# Mutating a nanobody against the bacterial regulatory protein GemA

The starting nanobody rests all three of its binding loops (CDR1–3) against a mostly helical patch of GemA. Structures and outcomes here are computed, with each effect judged by a structure predictor's interface score and nothing measured in a lab.

Target: MTTNDSPEQRRRDLAMIHLAKKELNLDDDMYRDILQQCCQAESAAELDAPNRRKLLAFFRGRGWGRRDHTQKRPKNINLPDRSRLLRKIGALLAEARRPWSYADTLAKRMYKVDSLTFCKPEHLNGIIAALVKDAQRHGRRTA

Starting binder: QVQLVESGGGLVQPGRSLRLSCAASGYPVSKLSMAWYRQAPGKQRELVASIYIRGRTNYADSVKGRFTISRDNGKNTVYLQMNSLKPEDTAVYYCNVRFFDYWGQGTQVTVSS

Co-folded model of the target and the binder:
Amino acid sequence: MTTNDSPEQRRRDLAMIHLAKKELNLDDDMYRDILQQCCQAESAAELDAPNRRKLLAFFRGRGWGRRDHTQKRPKNINLPDRSRLLRKIGALLAEARRPWSYADTLAKRMYKVDSLTFCKPEHLNGIIAALVKDAQRHGRRTA
Amino acid sequence: QVQLVESGGGLVQPGRSLRLSCAASGYPVSKLSMAWYRQAPGKQRELVASIYIRGRTNYADSVKGRFTISRDNGKNTVYLQMNSLKPEDTAVYYCNVRFFDYWGQGTQVTVSS
Repeated sequence: MTTNDSPEQRRRDLAMIHLAKKELNLDDDMYRDILQQCCQAESAAELDAPNRRKLLAFFRGRGWGRRDHTQKRPKNINLPDRSRLLRKIGALLAEARRPWSYADTLAKRMYKVDSLTFCKPEHLNGIIAALVKDAQRHGRRTA
Repeated sequence: QVQLVESGGGLVQPGRSLRLSCAASGYPVSKLSMAWYRQAPGKQRELVASIYIRGRTNYADSVKGRFTISRDNGKNTVYLQMNSLKPEDTAVYYCNVRFFDYWGQGTQVTVSS
């Protein structure tokens, strides 16, 4: 009796494990120690599906992914996260009585992209930070 | 389940040495990332020394050059050799499996004239 382990699931699990290593800032020795202690394995490639899930649960238990008020959440599940960031930008622009093209100009200047449409979530967060700083300099609300 | 038992603590004069032992059972220390912590009265528990599965060691600045962590896989035991002891080293010393919540009961080290 085996757990279902599609190539797509394996690829997704390994990508998440790699991301967790990076986001938790684990050097190779710490990461290898965790693999050995958690899963009795020398590398993530050796892990079967149950052990990949066990390792991911271990990382989540150490706080990986729990604080998700940033754009660090899984990429495709929360389309509302991009919408939420754009709504925040819209609110800051409205309070400042500025058009959306003001934010497009920030995107061009800060990130060399043609408009907000082409911004990655990290770019949108940077634009929010710039708009918050502008609001603070001019005594406008930012909440 | 891993169980850890510390021993080797005691009362010693400044400048003397002690060796603490952490006997592990239920899992081989050769496959564990191990650490010694200490806690003095009224203070937070602090890391003293650690040893990775592959043998790399780390030490708190306050003990570098005086303390040595080591491991004997045959006896399934981790050691802390403490040389040139100072009154500031007075604490309960705990053995720990890093990244997991496995702790020993602690052993008291008191450095006093």

Numbering is sequential along each chain, and residues are the binder's unless marked as the target's. In CDR1, Lys31 touches target Gln36, Leu32 touches target Gln37, and Ser33 hydrogen-bonds to target Asp33 and Gln37. In CDR2, Tyr52, Ile53 and Arg56 meet an acid-rich stretch, while Arg54 sits near target Arg32. In CDR3, Phe99 and Phe100 cover a more hydrophobic surface.

Each design is compared with its parent sequence, the best so far. Only a superior design passes its mutations on.

## L32V and R54S

Q: What comes of shortening one side chain each in CDR1 and CDR2?

A: The design is inferior by the score, with no reliable pose. Valine may reach target Gln37 less well than Leu32, while serine removes a positive charge beside target Arg32. Their effects cannot be separated.

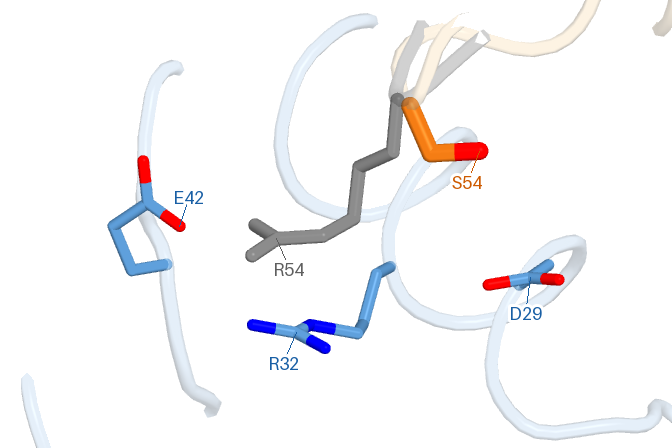
R54S near target Asp29, Arg32 and Glu42, with the old side chain gray, the new orange and target residues blue. Each close-up shows one of several predicted models, with close polar atoms joined by dashes; the text counts only contacts that most of the models share.

## S33H and I53K

Q: How do histidine in CDR1 and lysine in CDR2 fare?

A: By the score they are far inferior, and the binder's placement is uncertain. Ser33 and Ile53 both fit against target Asp33 in the parent sequence, so a bulky ring or a long charged chain may crowd that spot.

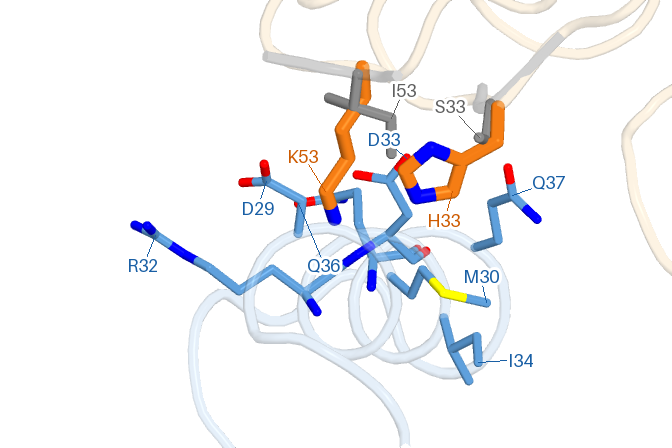
S33H and I53K around target Asp33, Gln36 and Gln37.

## L32E and R54I

Q: What if CDR1 gains an acid and CDR2 loses a base?

A: The result is far inferior by the score, without a dependable pose. Glutamate puts charge where Leu32 lies against target Gln37. Any repulsion from target Arg32 that isoleucine relieves is apparently outweighed.

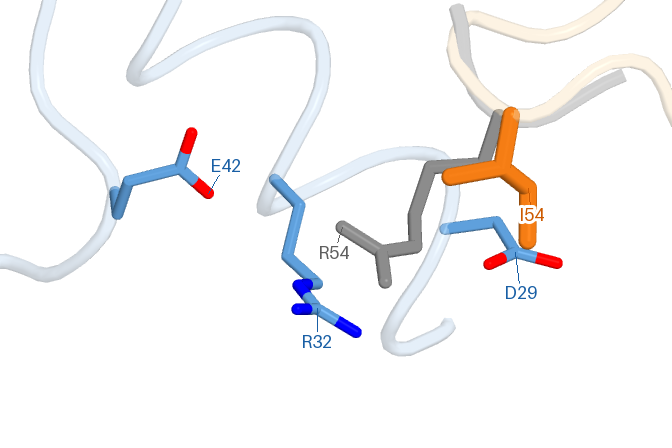
R54I near target Asp29, Arg32 and Glu42.

## S33A and F100Y

Q: What follows when CDR1 loses a hydroxyl and CDR3 gains one?

A: The score rates this design inferior. Ala33 keeps the backbone hydrogen bond to target Gln37 but cannot make serine's bond to target Asp33. Tyr100 retains target Gln37 and Phe58 but loses target Cys38, and in the shifted pose Lys31 leaves target Gln36. Either mutation could be responsible.

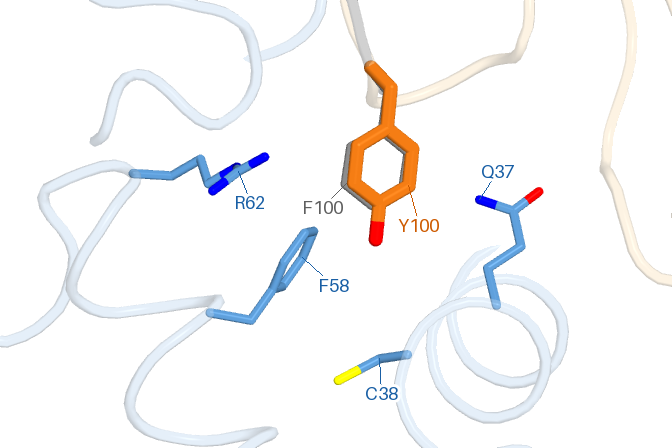
F100Y beside target Gln37, Cys38, Phe58 and Arg62.

## I53T and F100Y

Q: How does the same tyrosine do alongside threonine in CDR2?

A: This pair is also inferior by the score, and no trustworthy pose emerges. Both mutations add polarity where nonpolar side chains lie against the target, which may disturb their fit.

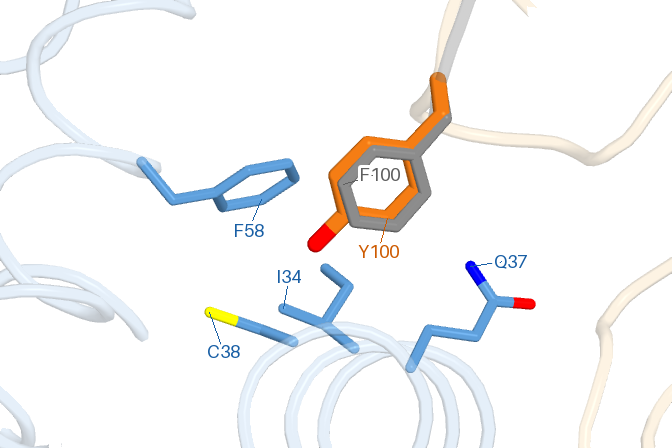
F100Y near target Ile34, Gln37, Cys38 and Phe58.

## R98Q

Q: What does neutral glutamine do in place of CDR3's arginine?

A: It is superior by the score, and R98Q joins the parent sequence. The pose shifts, but the backbone hydrogen bond to target Gln37 persists, so the contacts do not explain the gain. Such a bond can survive a change of side chain.

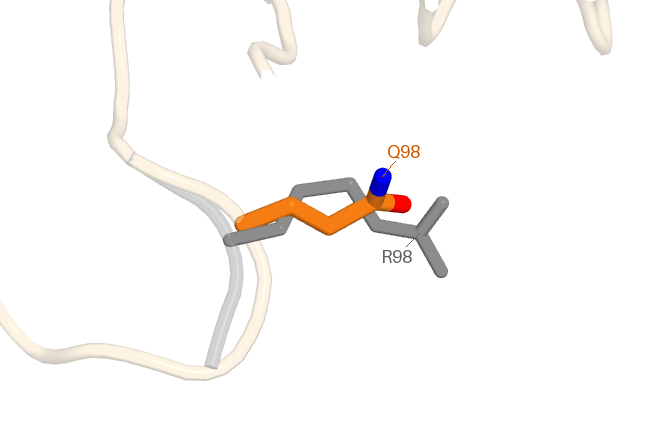
R98Q, with no target residue near enough to draw.

## R56Y

Q: How does an aromatic ring compare with arginine at this CDR2 position?

A: Tyrosine is far inferior by the score, leaving the pose unresolved. Arg56 forms salt bridges with target Asp27 and Asp29. A neutral ring cannot supply them, which probably explains the drop.

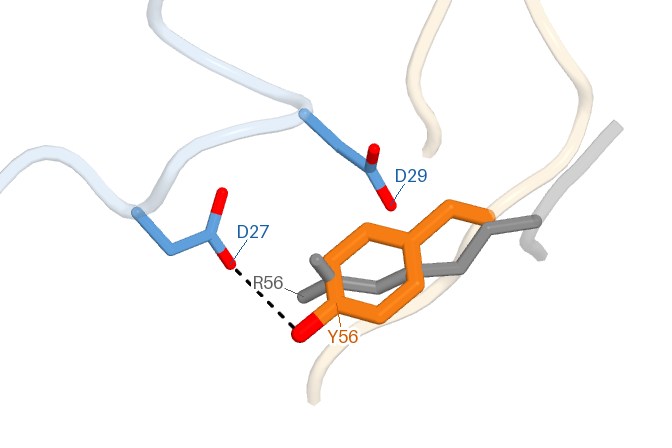
R56Y beside target Asp27 and Asp29.

## L32Y and R56K

Q: What about lysine there, with tyrosine in CDR1?

A: Again the design is far inferior by the score and lacks a reliable pose. Lysine keeps the charge but may not span target Asp27 and Asp29 as arginine's broad tip does. Alternatively, Tyr32 may crowd target Gln37.

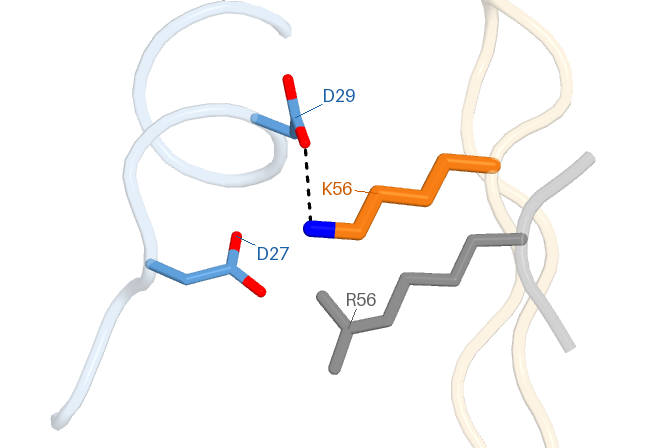
R56K beside target Asp27 and Asp29.

## Y52L

Q: What happens when CDR2 trades a ring for a branched chain?

A: The score marks it far inferior. Tyr52 covers target Asp29 and Met30, whereas Leu52 meets target Asp29 and Asp33. As the binder shifts, Arg54 gains salt bridges to target Asp33 and Glu42, but Ser33 stops nestling against target Asp33 and Gln98 loses its bond to target Gln37. The ring likely helps set the binder's orientation.

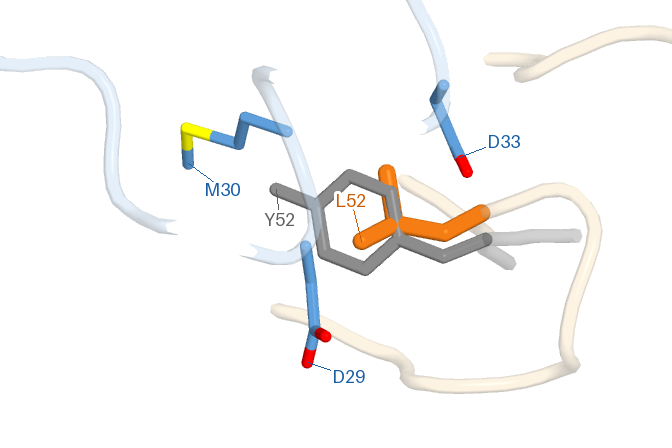
Y52L against target Asp29, Met30 and Asp33.

## L32V and I53T

Q: How do smaller branched residues in CDR1 and CDR2 perform?

A: They are far inferior by the score, and the binder cannot be placed with confidence. Trimming Leu32 and Ile53 may loosen the fit along target Asp33, Gln36 and Gln37, though neither mutation is tested alone.

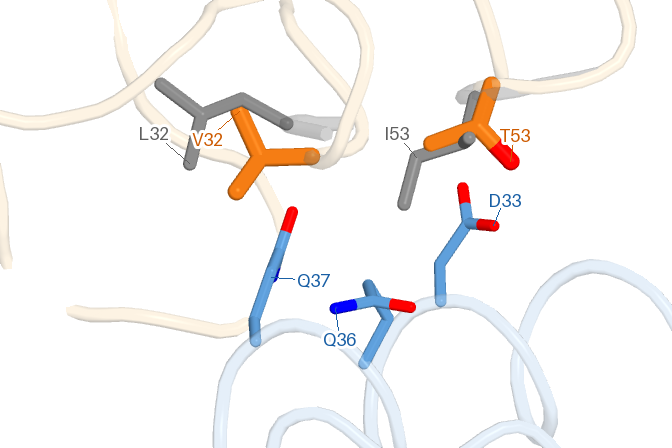
I53T and L32V along target Asp33, Gln36 and Gln37.

## M34I and Y52F

Q: What if the CDR2 ring loses its hydroxyl while CDR1's methionine becomes isoleucine?

A: This design is superior by the score, and both mutations carry forward. In an adjusted pose, Phe52 keeps target Asp29 and Met30 and adds target Asp33, suggesting the hydroxyl is dispensable. Binder position 34 makes no stable target contact before or after, but could contribute by shaping its loop.

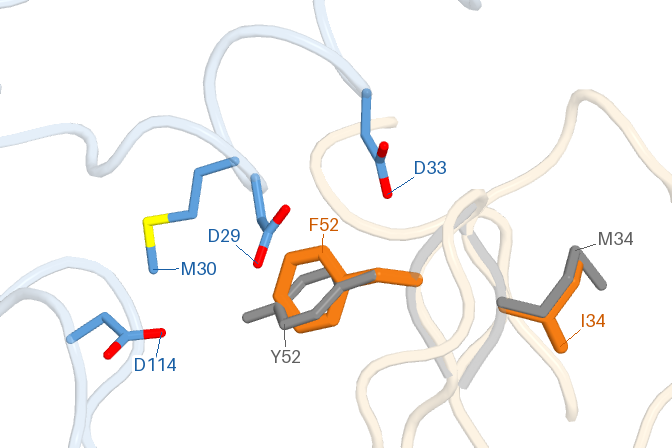
Y52F and M34I with target Asp29, Met30, Asp33 and Asp114.

## L32N and I53H

Q: What comes of making these CDR1 and CDR2 positions polar?

A: By the score the outcome is far inferior, with an uncertain pose. Leu32 only grazes target Gln37 in the parent sequence, while Ile53 lies against target Asp33 and Gln36. Histidine may fit poorly there, although asparagine could share the blame.

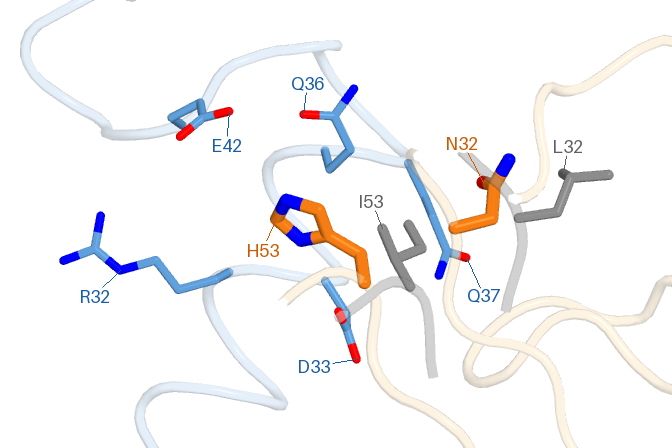
I53H and L32N near target Asp33, Gln36 and Gln37.

## K31S and F99L

Q: How do serine in CDR1 and leucine in CDR3 compare with the larger originals?

A: They are about level by the score, so the parent sequence stays. Ser31 still touches target Gln36. Leu99 keeps target Ile34 and a backbone bond to target Arg62, exchanging target Met30 for target Asp33, Gln37 and Phe118.

The shifted pose brings framework Tyr37 against target Lys120 and His123, and Leu47 against target Lys112. However, Gln98 loses its bond to target Gln37 and Phe100 leaves target Cys38. Gains and losses may cancel.

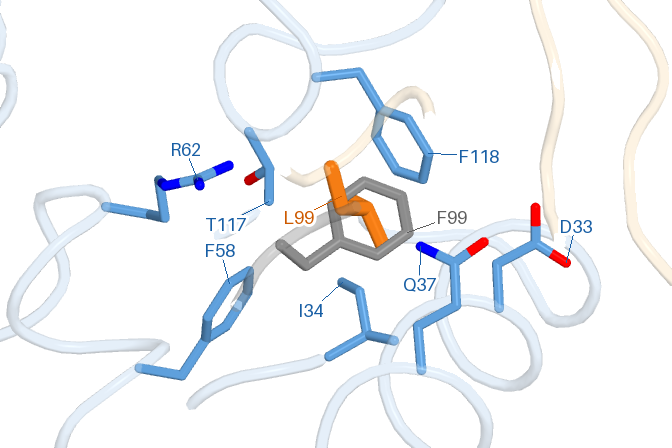
F99L among target Asp33, Ile34, Gln37, Arg62 and Phe118.

## F52P and F99L

Q: What if that leucine is paired with proline in CDR2?

A: The pairing is far inferior by the score and yields no dependable pose. Proline constrains the backbone and removes the aromatic ring covering target Asp29, Met30 and Asp33. It is the likelier cause, since F99L is tolerated alongside K31S.

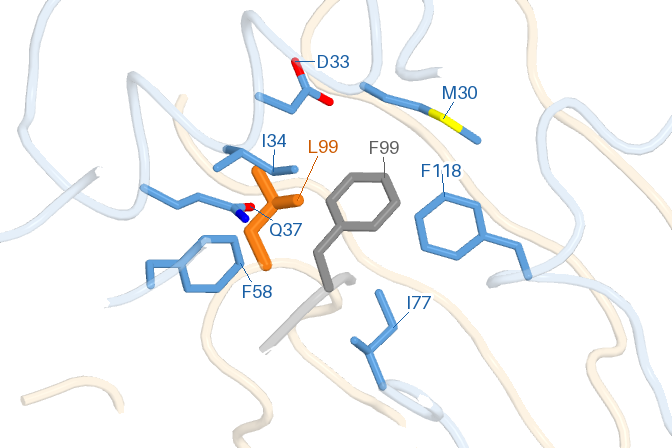
F99L near target Met30, Ile34, Gln37 and Phe58.

## Y27N and N58D

Q: What do asparagine in CDR1 and aspartate in CDR2 bring?

A: The score finds the design superior, and it becomes the parent sequence. Tyr27 only brushes target Gln36 and Gln40, and neither Asn27 nor either residue at binder position 58 makes a lasting contact. The pose shifts, but the contacts leave the gain unexplained.

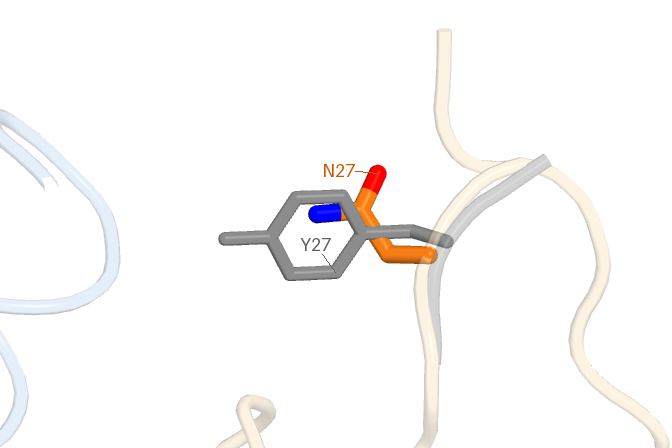
Y27N, with no target residue within drawing range.

## R54E and D101S

Q: What follows from reversing a CDR2 charge and removing a CDR3 acid?

A: The design is far inferior by the score, and its placement is unreliable. Glutamate might attract target Arg32, but Arg54 rests against that residue despite their like charges, and target Asp29 could repel an acid. Asp101 has no stable target contact, though losing it may matter indirectly.

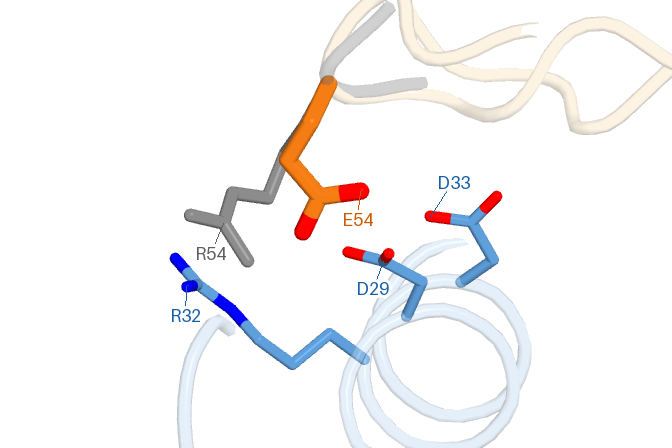
R54E near target Asp29, Arg32 and Asp33.

## F99V and D101L

Q: How does CDR3 do with two aliphatic replacements?

A: It is far inferior by the score. Val99 keeps target Ile34, adds target Gln37 and a backbone bond to target Arg62, but loses target Met30. Leu101 reaches target Arg62. As the pose moves, Ile53 gains target Gln37, while Lys31 leaves target Gln36 and Gln98 loses its backbone bond. Valine may be too small, but the mutations are not separated.

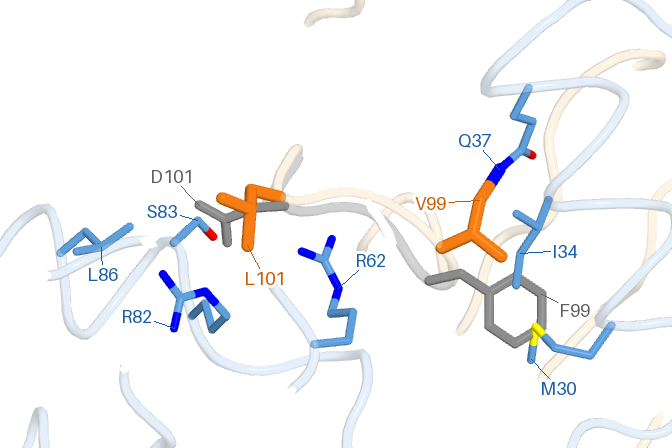
F99V and D101L with target Met30, Ile34, Gln37 and Arg62.

## Y27N, M34I, Y52F, N58D and R98Q together

The best design carries these five mutations. It is far superior to the start by the score, and its predicted interface is confident.

Final binder: QVQLVESGGGLVQPGRSLRLSCAASGNPVSKLSIAWYRQAPGKQRELVASIFIRGRTDYADSVKGRFTISRDNGKNTVYLQMNSLKPEDTAVYYCNVQFFDYWGQGTQVTVSS

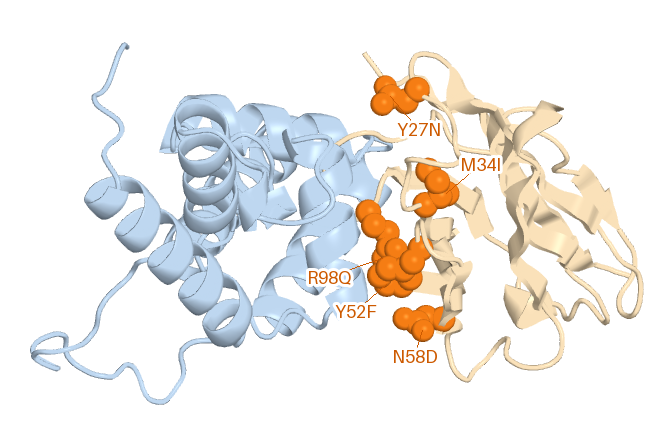
The final complex, with the target pale blue, the binder pale orange and mutated side chains as orange spheres.

## What GemA wants from a binder

Along the acidic stretch, the predictions favor arginine at binder position 56 for target Asp27 and Asp29, and an aromatic ring at 52 over target Asp29 and Met30. Single mutations support both, as well as glutamine over arginine at 98.

Less directly, paired mutations point to small, hydrogen-bonding Ser33 and nonpolar Ile53 beside target Asp33. Phe99 covers target Met30 and Ile34, although leucine appears tolerable there, and Phe100 covers target Gln37, Cys38 and Phe58.

The predictions argue against losing the ring at 52, replacing Arg56 or adding polarity at 53 and 100. Every design altering Leu32 or Arg54 is also inferior, though always with a second mutation present. Overall, they favor preserving the central side-chain chemistry and varying residues around it.